Student: A tryptophan sits beside a largely hydrophobic strand in our target, an FHA domain-containing protein from Cyanophyceae.

The target's sequence is MADYSRVWATQTRRCSHPDRQWTIGRQKDCSIILRDRYVSRVHAVINSFLFANQPLYFIADYHSRNGTLINGLLIRHSTLLHHEDVIGIGRALLVFYYPEMFNEIDASMLSQLNKVSTSSVPWVG

The starting minibinder is FSEKEFRRIARRLKRIARRYHKVFKKELGEEAEKPMFYVAEIEGDEIVVYVYNEEGNPRKVPQ

Computed backbone of the complex, before any changes:
């Protein structure tokens, strides 16, 4: 009985587990806490995944009241964060600072990742 | 925020992030290779900047 449960949990974790998840919102147990009344309790979620042993980060709006902006544009689905992207949430501005991202990914690879991200590759399942 | 004010604050925040990263790299070495979020919050007439790492503990960034 117990061994059977552990096998199932391990397989589920391997198939669908993002490596890391961050939450952004007003709620005190969010990873990033914003004290702005235009920010939802859990406003946005960031998931990381490994691509060629480099973690890359995707942000998605979590059914927020006012939406999530990337570089001034409202996002509608999971969106790859690039180094120095500006995230707008309520009246707060956040800069995603990941300088090592550009050391491992050139413009050609970014173009391929953008094509793939619009087709749901971040969610293998 | 107006679109011009948003862009001006964003540019300033990027400049602050680039400057503080140099300090951070000097203090932390390889820990500075991890992503960070620089957050601008308005307090009265001032903009206050915090940095969050993967552990979520904010540090106030001097301007």
């Amino acid at each position: 009985m117990a061994d059977y449960s552990r096998v199932w949990a391990t397989q589920t974790r391997r198939c669908s587990h993002p490596d890391r998840q961050w939450t952004i919102g007003r709620q005190k147990d969010c990873s990033i806490i914003l004290r702005d009344r235009y920010v939802s309790r859990v406003h946005a979620v960031i998931n990381s995944f490994l691509f060629a042993n480099q973690p890359l980060y995707f942000i998605a709006d979590y059914h927020s009241r006012n939406g999530t902006l990337i570089n001034g544009l409202l996002i509608r689905h999971s969106t790859l964060l690039h180094h120095e992207d500006v995230i707008g949430i309520g009246r707060a501005l956040l800069v995603f600072y990941y300088p090592e991202m550009f050391n491992e990914i050139d413009a050609s690879m970014l173009s391929q990742l953008n094509k793939v991200s619009t087709s749901s590759v971040p969610w293998v399942g | 925020f107006s679109e011009k004010e948003f862009r001006r604050i964003a540019r300033r925040l990027k400049r602050i992030a680039r400057r503080y990263h140099k300090v951070f790299k000097k203090e932390l070495g390889e820990e500075a290779e991890k992503p960070m979020f620089y957050v601008a919050e308005i307090e009265g007439d001032e903009i206050v900047v915090y940095v969050y790492n993967e552990e979520g503990n904010p540090r106030k960034v001097p301007q």

Tutor: Every structure here is computed, and every effect comes from comparing predicted interfaces rather than from measurement.

Student: Binder Tyr52 touches target Ile32 and hydrogen-bonds to Ile33's backbone. Tell me if Y52L compromises binding.

Tutor: Yes, predicted binding suffers. Leucine still touches Ile32 but cannot supply that hydrogen bond, which may matter in this design.

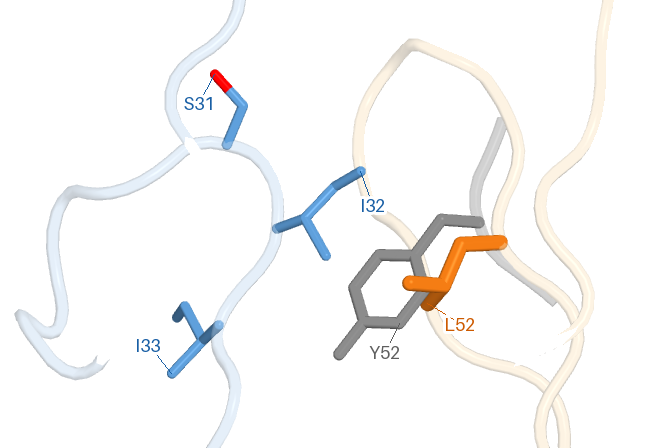
Y52L near Ser31, Ile32 and Ile33, with the old side chain gray, the new orange and target residues blue. Each close-up shows one of several predicted models, with close polar atoms joined by dashes; some don't hold up in repeat predictions, and the text doesn't count them.

Student: In the binder's helix, Leu13 meets target Leu94 and Val95, and Ala17 meets Tyr97. Does L13S/A17L push affinity up or down?

Tutor: Far down, as modelled. The binder sits differently, with Ser13 only grazing the target and Leu17 against target Leu93. Lost hydrophobic contact or added bulk could be responsible.

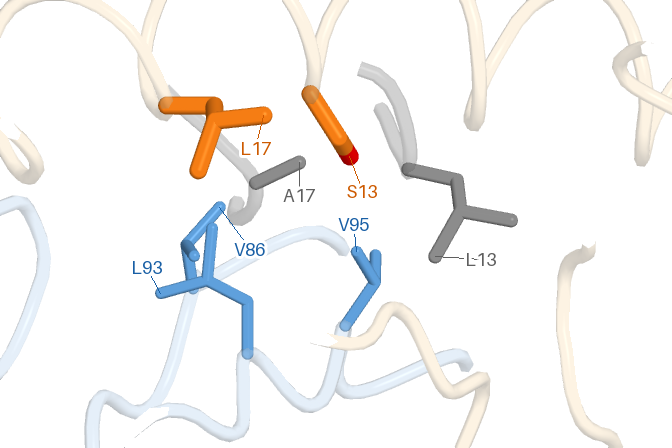
L13S/A17L near target Val86, Leu93 and Val95, with the old binder overlaid on the new pose.

Student: Binder Ala10 touches target Val86, and Glu41 forms a salt bridge with target Arg35. Would A10L/E41W be a step backward?

Tutor: Yes, a large one in the prediction. No reliable placement emerges, so contacts cannot explain it.

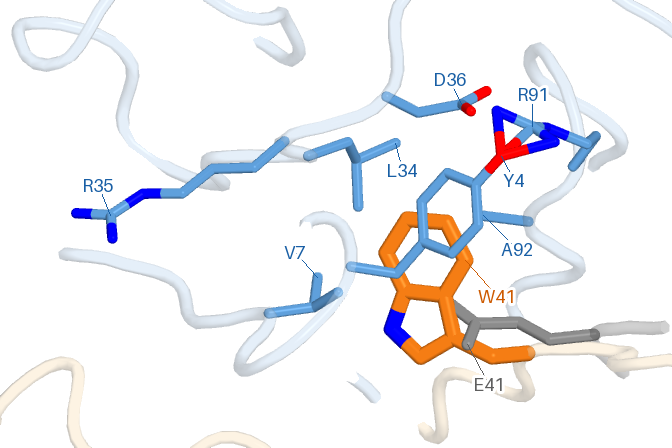
E41W near target Leu34, Arg35 and Arg91.

Student: Binder Phe6 rests on target Leu93. Is F6G/E41F, which also replaces that glutamate, neutral?

Tutor: No, it is predicted to be detrimental. Gly6 scarcely reaches Leu93, and Phe41 trades the salt bridge for contact with target Leu34. Either loss could hurt.

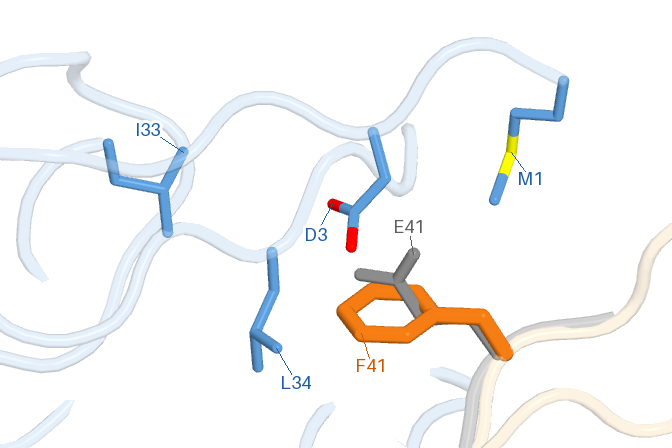
E41F near target Ile33 and Leu34, with the old binder overlaid.

Student: Binder Glu33 touches target Glu100, while Phe37 lies among target Trp22, Ile32, Ile46, Ile87 and Phe96. Does E33K/F37M compromise binding?

Tutor: No, it strengthens predicted binding and becomes the incumbent, the design we build on. Lys33 offers Glu100 an opposite charge, while flexible Met37 exchanges Ile46 for Leu94 in the target's hydrophobic pocket. Either substitution might help.

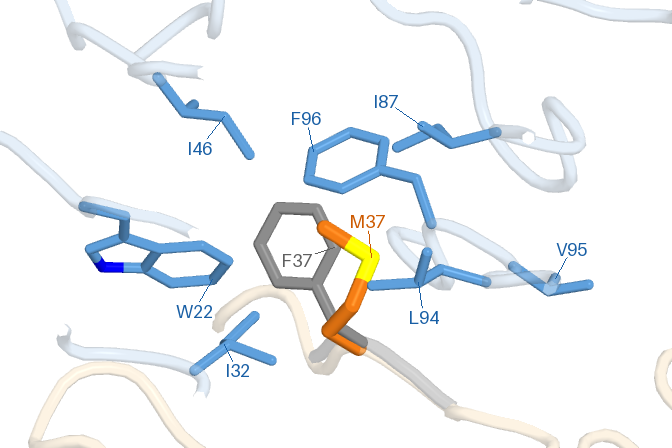
F37M among target Trp22, Ile32, Leu94 and Phe96, with the old binder overlaid.

Student: Binder Ala10 and Tyr52 touch target Val86 and Ile32, respectively. Which way does A10V/Y52N move affinity?

Tutor: Down, by prediction. Both contacts persist, but binder Phe6 leaves target Gly72, and Leu13 leaves target Leu94. Perhaps branched valine disturbs the helix, though asparagine may contribute.

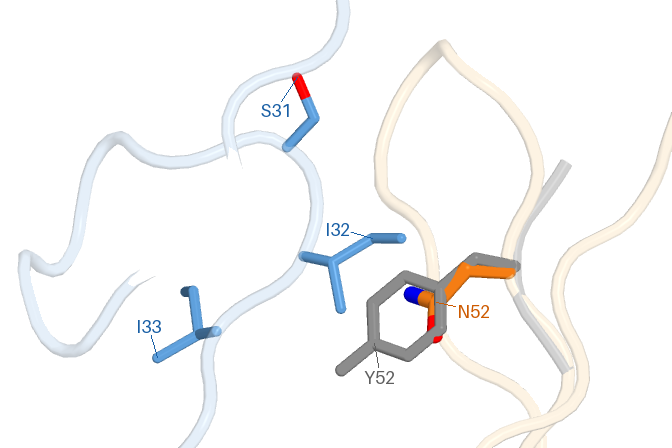
Y52N beside target Ser31, Ile32 and Ile33.

Student: Binder Met36 pairs backbones with target Tyr97, and Met37 occupies the pocket. Would M36V/M37V set us back?

Tutor: More like standing still, computationally, so the incumbent stays. Val36 keeps the pairing, which needs no particular side chain. Val37 loses target Ile87 and Phe96, suggesting the pocket tolerates partial filling.

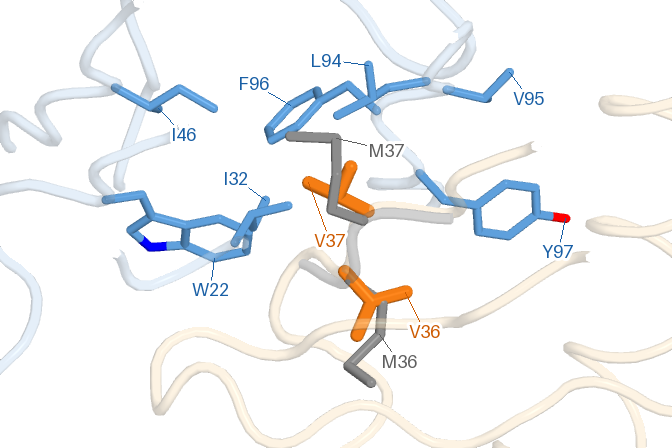
M36V/M37V near target Trp22, Ile32, Leu94 and Tyr97.

Student: Binder Leu13 covers target Leu93 through Val95, and Pro35 meets target Trp22, Tyr57, Phe96 and Tyr98. Is L13F/P35M neutral?

Tutor: No, modelled binding is far worse. Most contacts survive, though binder positions 35 and 37 both lose Trp22. Proline's rigidity may matter, or phenylalanine may crowd the interface.

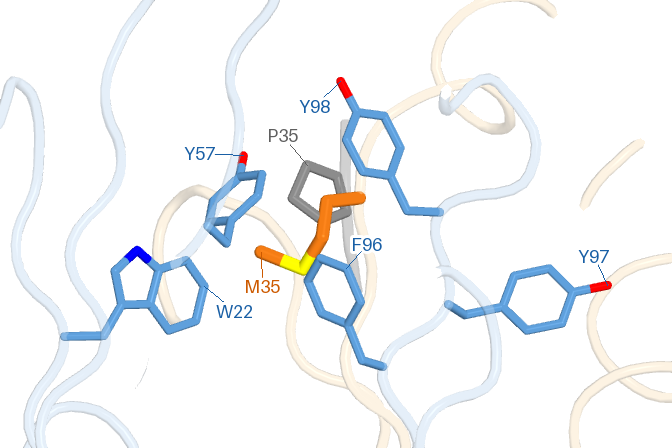
P35M beside target Trp22, Tyr57, Phe96 and Tyr98.

Student: Binder Ala10 touches target Val86, and Lys33 touches target Glu100. Tell me if A10W/K33H weakens binding.

Tutor: Predicted binding is intact but no better, so neither is kept. Trp10 adds target Asn71, Gly72 and Leu93, and His33 hydrogen-bonds to Glu100. Binder Phe6 loses Gly72 and Val86, so the rings may simply compete for one surface.

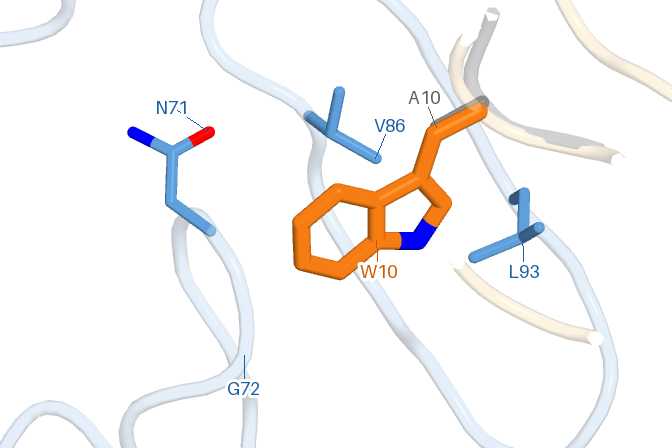
A10W against target Asn71, Gly72, Val86 and Leu93.

Student: Binder Glu54 hydrogen-bonds with target Trp22 and Tyr57, and Gly56 grazes target Ser31. Does E54L/G56Y raise or lower affinity?

Tutor: Neither, the prediction suggests. The binder shifts, Leu54 lies against target Trp22, Tyr57 and Phe96, and Tyr56 finds no lasting partner. Hydrophobic contact may offset the lost hydrogen bonds.

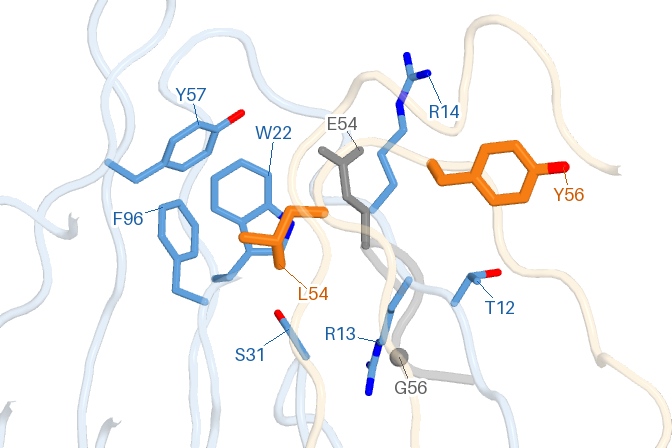
E54L/G56Y near target Trp22, Ser31, Tyr57 and Phe96.

Student: Binder Phe24, in the helix, has no consistent target contact. Would F24L be a step backward?

Tutor: No, a predicted step forward, and it joins the incumbent. Leucine has no consistent contact either, so the interface offers no explanation. It might suit the binder's own fold better.

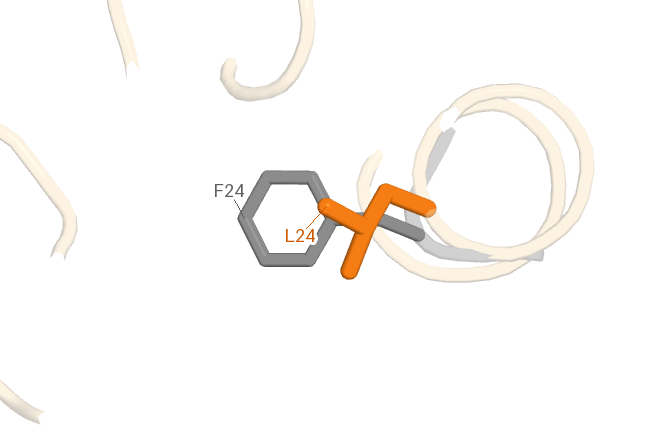
F24L, with no target residue close enough to draw.

Student: Binder Phe6 touches target Gly72, Val86 and Leu93, and Ala40 pairs backbones with that leucine. Is F6L/A40M neutral?

Tutor: Yes, as modelled, and the incumbent stands. Leu6 retains only Leu93, while Met40 keeps the pairing and also leans on Leu93, possibly compensating.

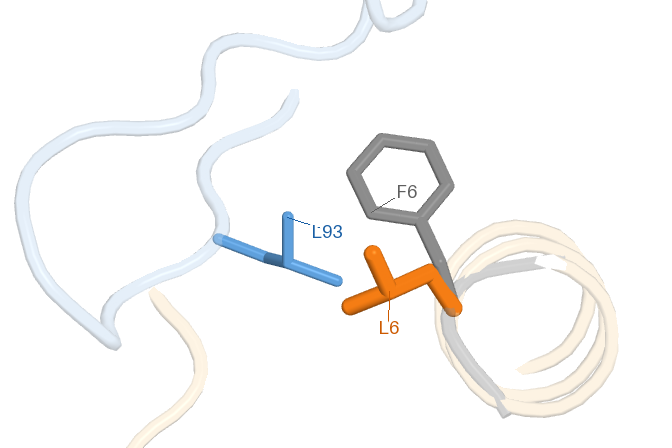
F6L beside target Leu93, with the old binder overlaid.

Student: Binder Phe1 touches target Arg91 and Leu93, and Tyr52 touches target Ile32. Does F1M/Y52A compromise binding?

Tutor: It doesn't; predicted binding strengthens, and both substitutions carry forward. Met1 keeps Leu93, and Ala52 hardly reaches Ile32. Binder Glu41 gains contact with target Leu34 and a hydrogen bond to Arg35's backbone, but those also appeared with the unfavorable Y52L, so the cause remains unclear.

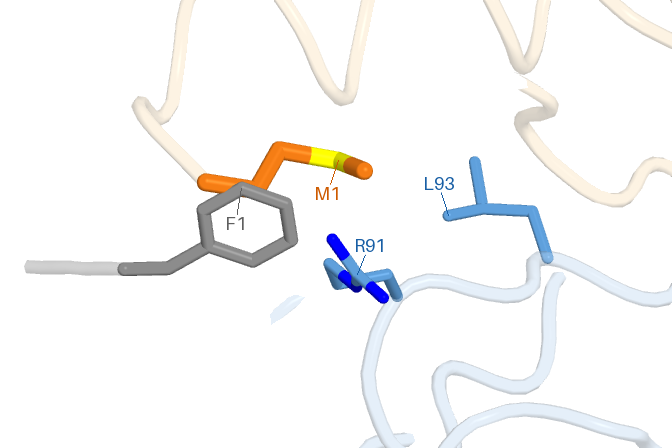
F1M near target Arg91 and Leu93.

Student: Binder Phe6 now spans target Asn71, Gly72, Val86 and Leu93, while Ile42 brushes target Arg91. Does F6M/I42V send affinity up or down?

Tutor: Neither direction, it seems from the model. Met6 touches target Leu69 and Leu93, and Val42 still brushes Arg91. Covering Leu93 may be enough.

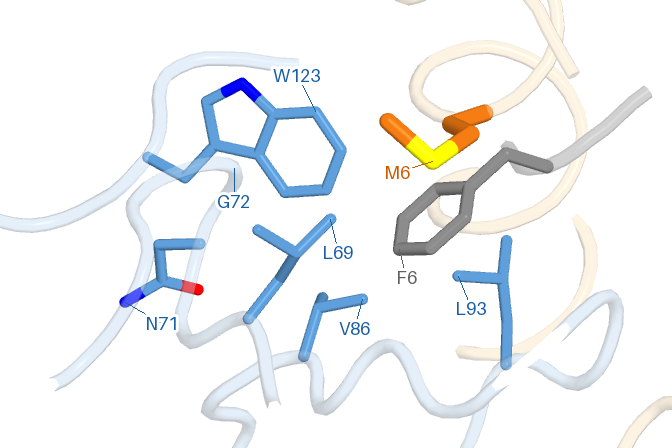
F6M near target Leu69, Gly72, Val86 and Leu93.

Student: Binder Glu54 lies against target Trp22. Would E54R be a setback?

Tutor: No, expected binding holds level. Arg54 keeps Trp22 and adds a backbone hydrogen bond with target Ser31, so charge seems unimportant here.

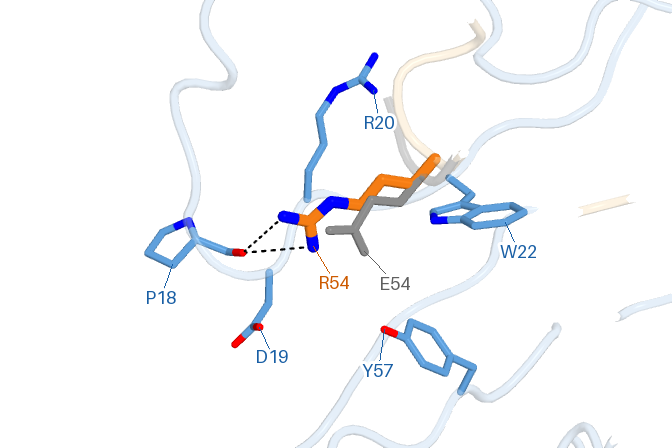
E54R near target Arg20, Trp22 and Tyr57.

Student: Binder Phe6 still covers its patch around target Leu93, while Pro58 lacks a regular partner. Is F6Y/P58S neutral?

Tutor: Yes, in the prediction. Tyr6 hydrogen-bonds to target Gly72's backbone but loses Asn71, and Ser58 skims target Tyr4. The new bond may only replace one to water.

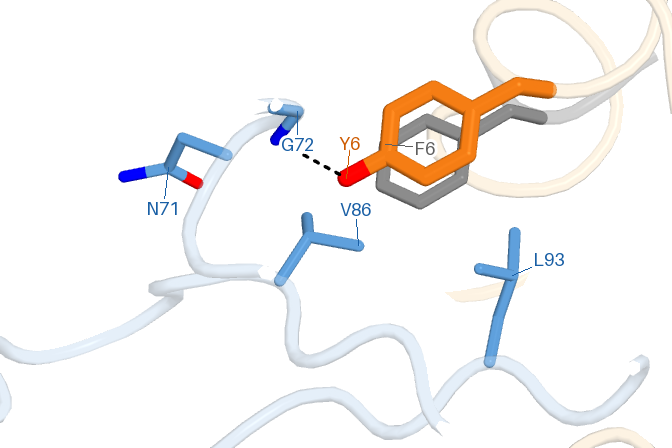
F6Y beside target Asn71, Gly72, Val86 and Leu93.

Student: Binder Lys14 touches target Glu84 and Val95. Tell me if K14L compromises binding.

Tutor: No, computed binding is about the same. Leucine keeps both contacts, suggesting that lysine contributes through its hydrocarbon stem more than its charge.

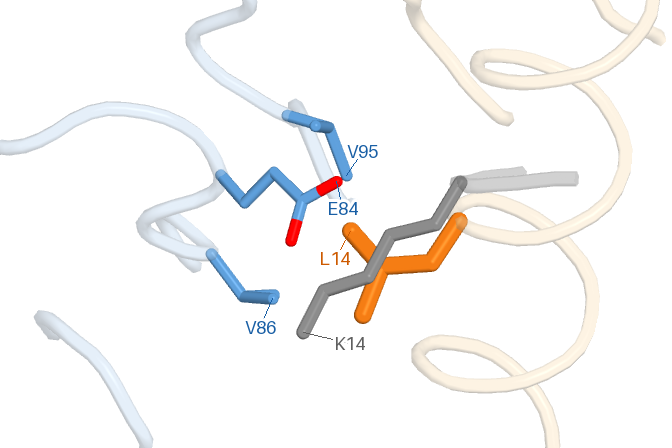
K14L near target Glu84, Val86 and Val95.

Student: Which design comes out best?

Tutor: The one carrying F1M/F24L/E33K/F37M/Y52A, predicted to bind far better than the start, with a confidently modelled interface.

Its sequence is MSEKEFRRIARRLKRIARRYHKVLKKELGEEAKKPMMYVAEIEGDEIVVYVANEEGNPRKVPQ

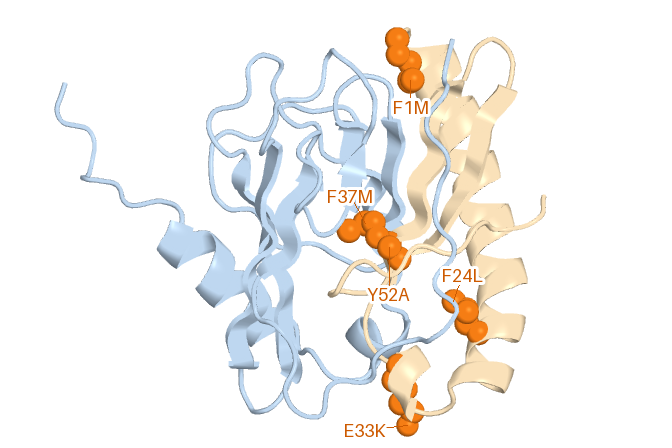
The final complex, with the target pale blue, the binder pale orange and side chains that differ from the start as orange spheres.

Student: What does this target want from a binder?

Tutor: The predictions favor a strand whose positions 36, 38 and 40 pair backbones with target Tyr97, Val95 and Leu93. A hydrophobic side chain at binder position 37 occupies the pocket by target Trp22, with Pro35 against the neighboring aromatic rings. The binder's helix covers the target strand with a sizeable hydrophobic residue at 6, leucine at 13 and alanine at 17. Around them, binder Arg18, Lys33 and Glu41 complement target Glu84, Glu100 and Arg35.

Binder positions 14 and 54 tolerate quite different side chains, and leucine is preferred to phenylalanine at 24, away from the interface. Position 52 need not be aromatic, but only the variant with alanine improves. The predictions argue most against replacing binder Leu13 together with Ala17 or Pro35, and also disfavor variants with an aromatic at 41, though these all come from paired substitutions whose separate effects are unknown.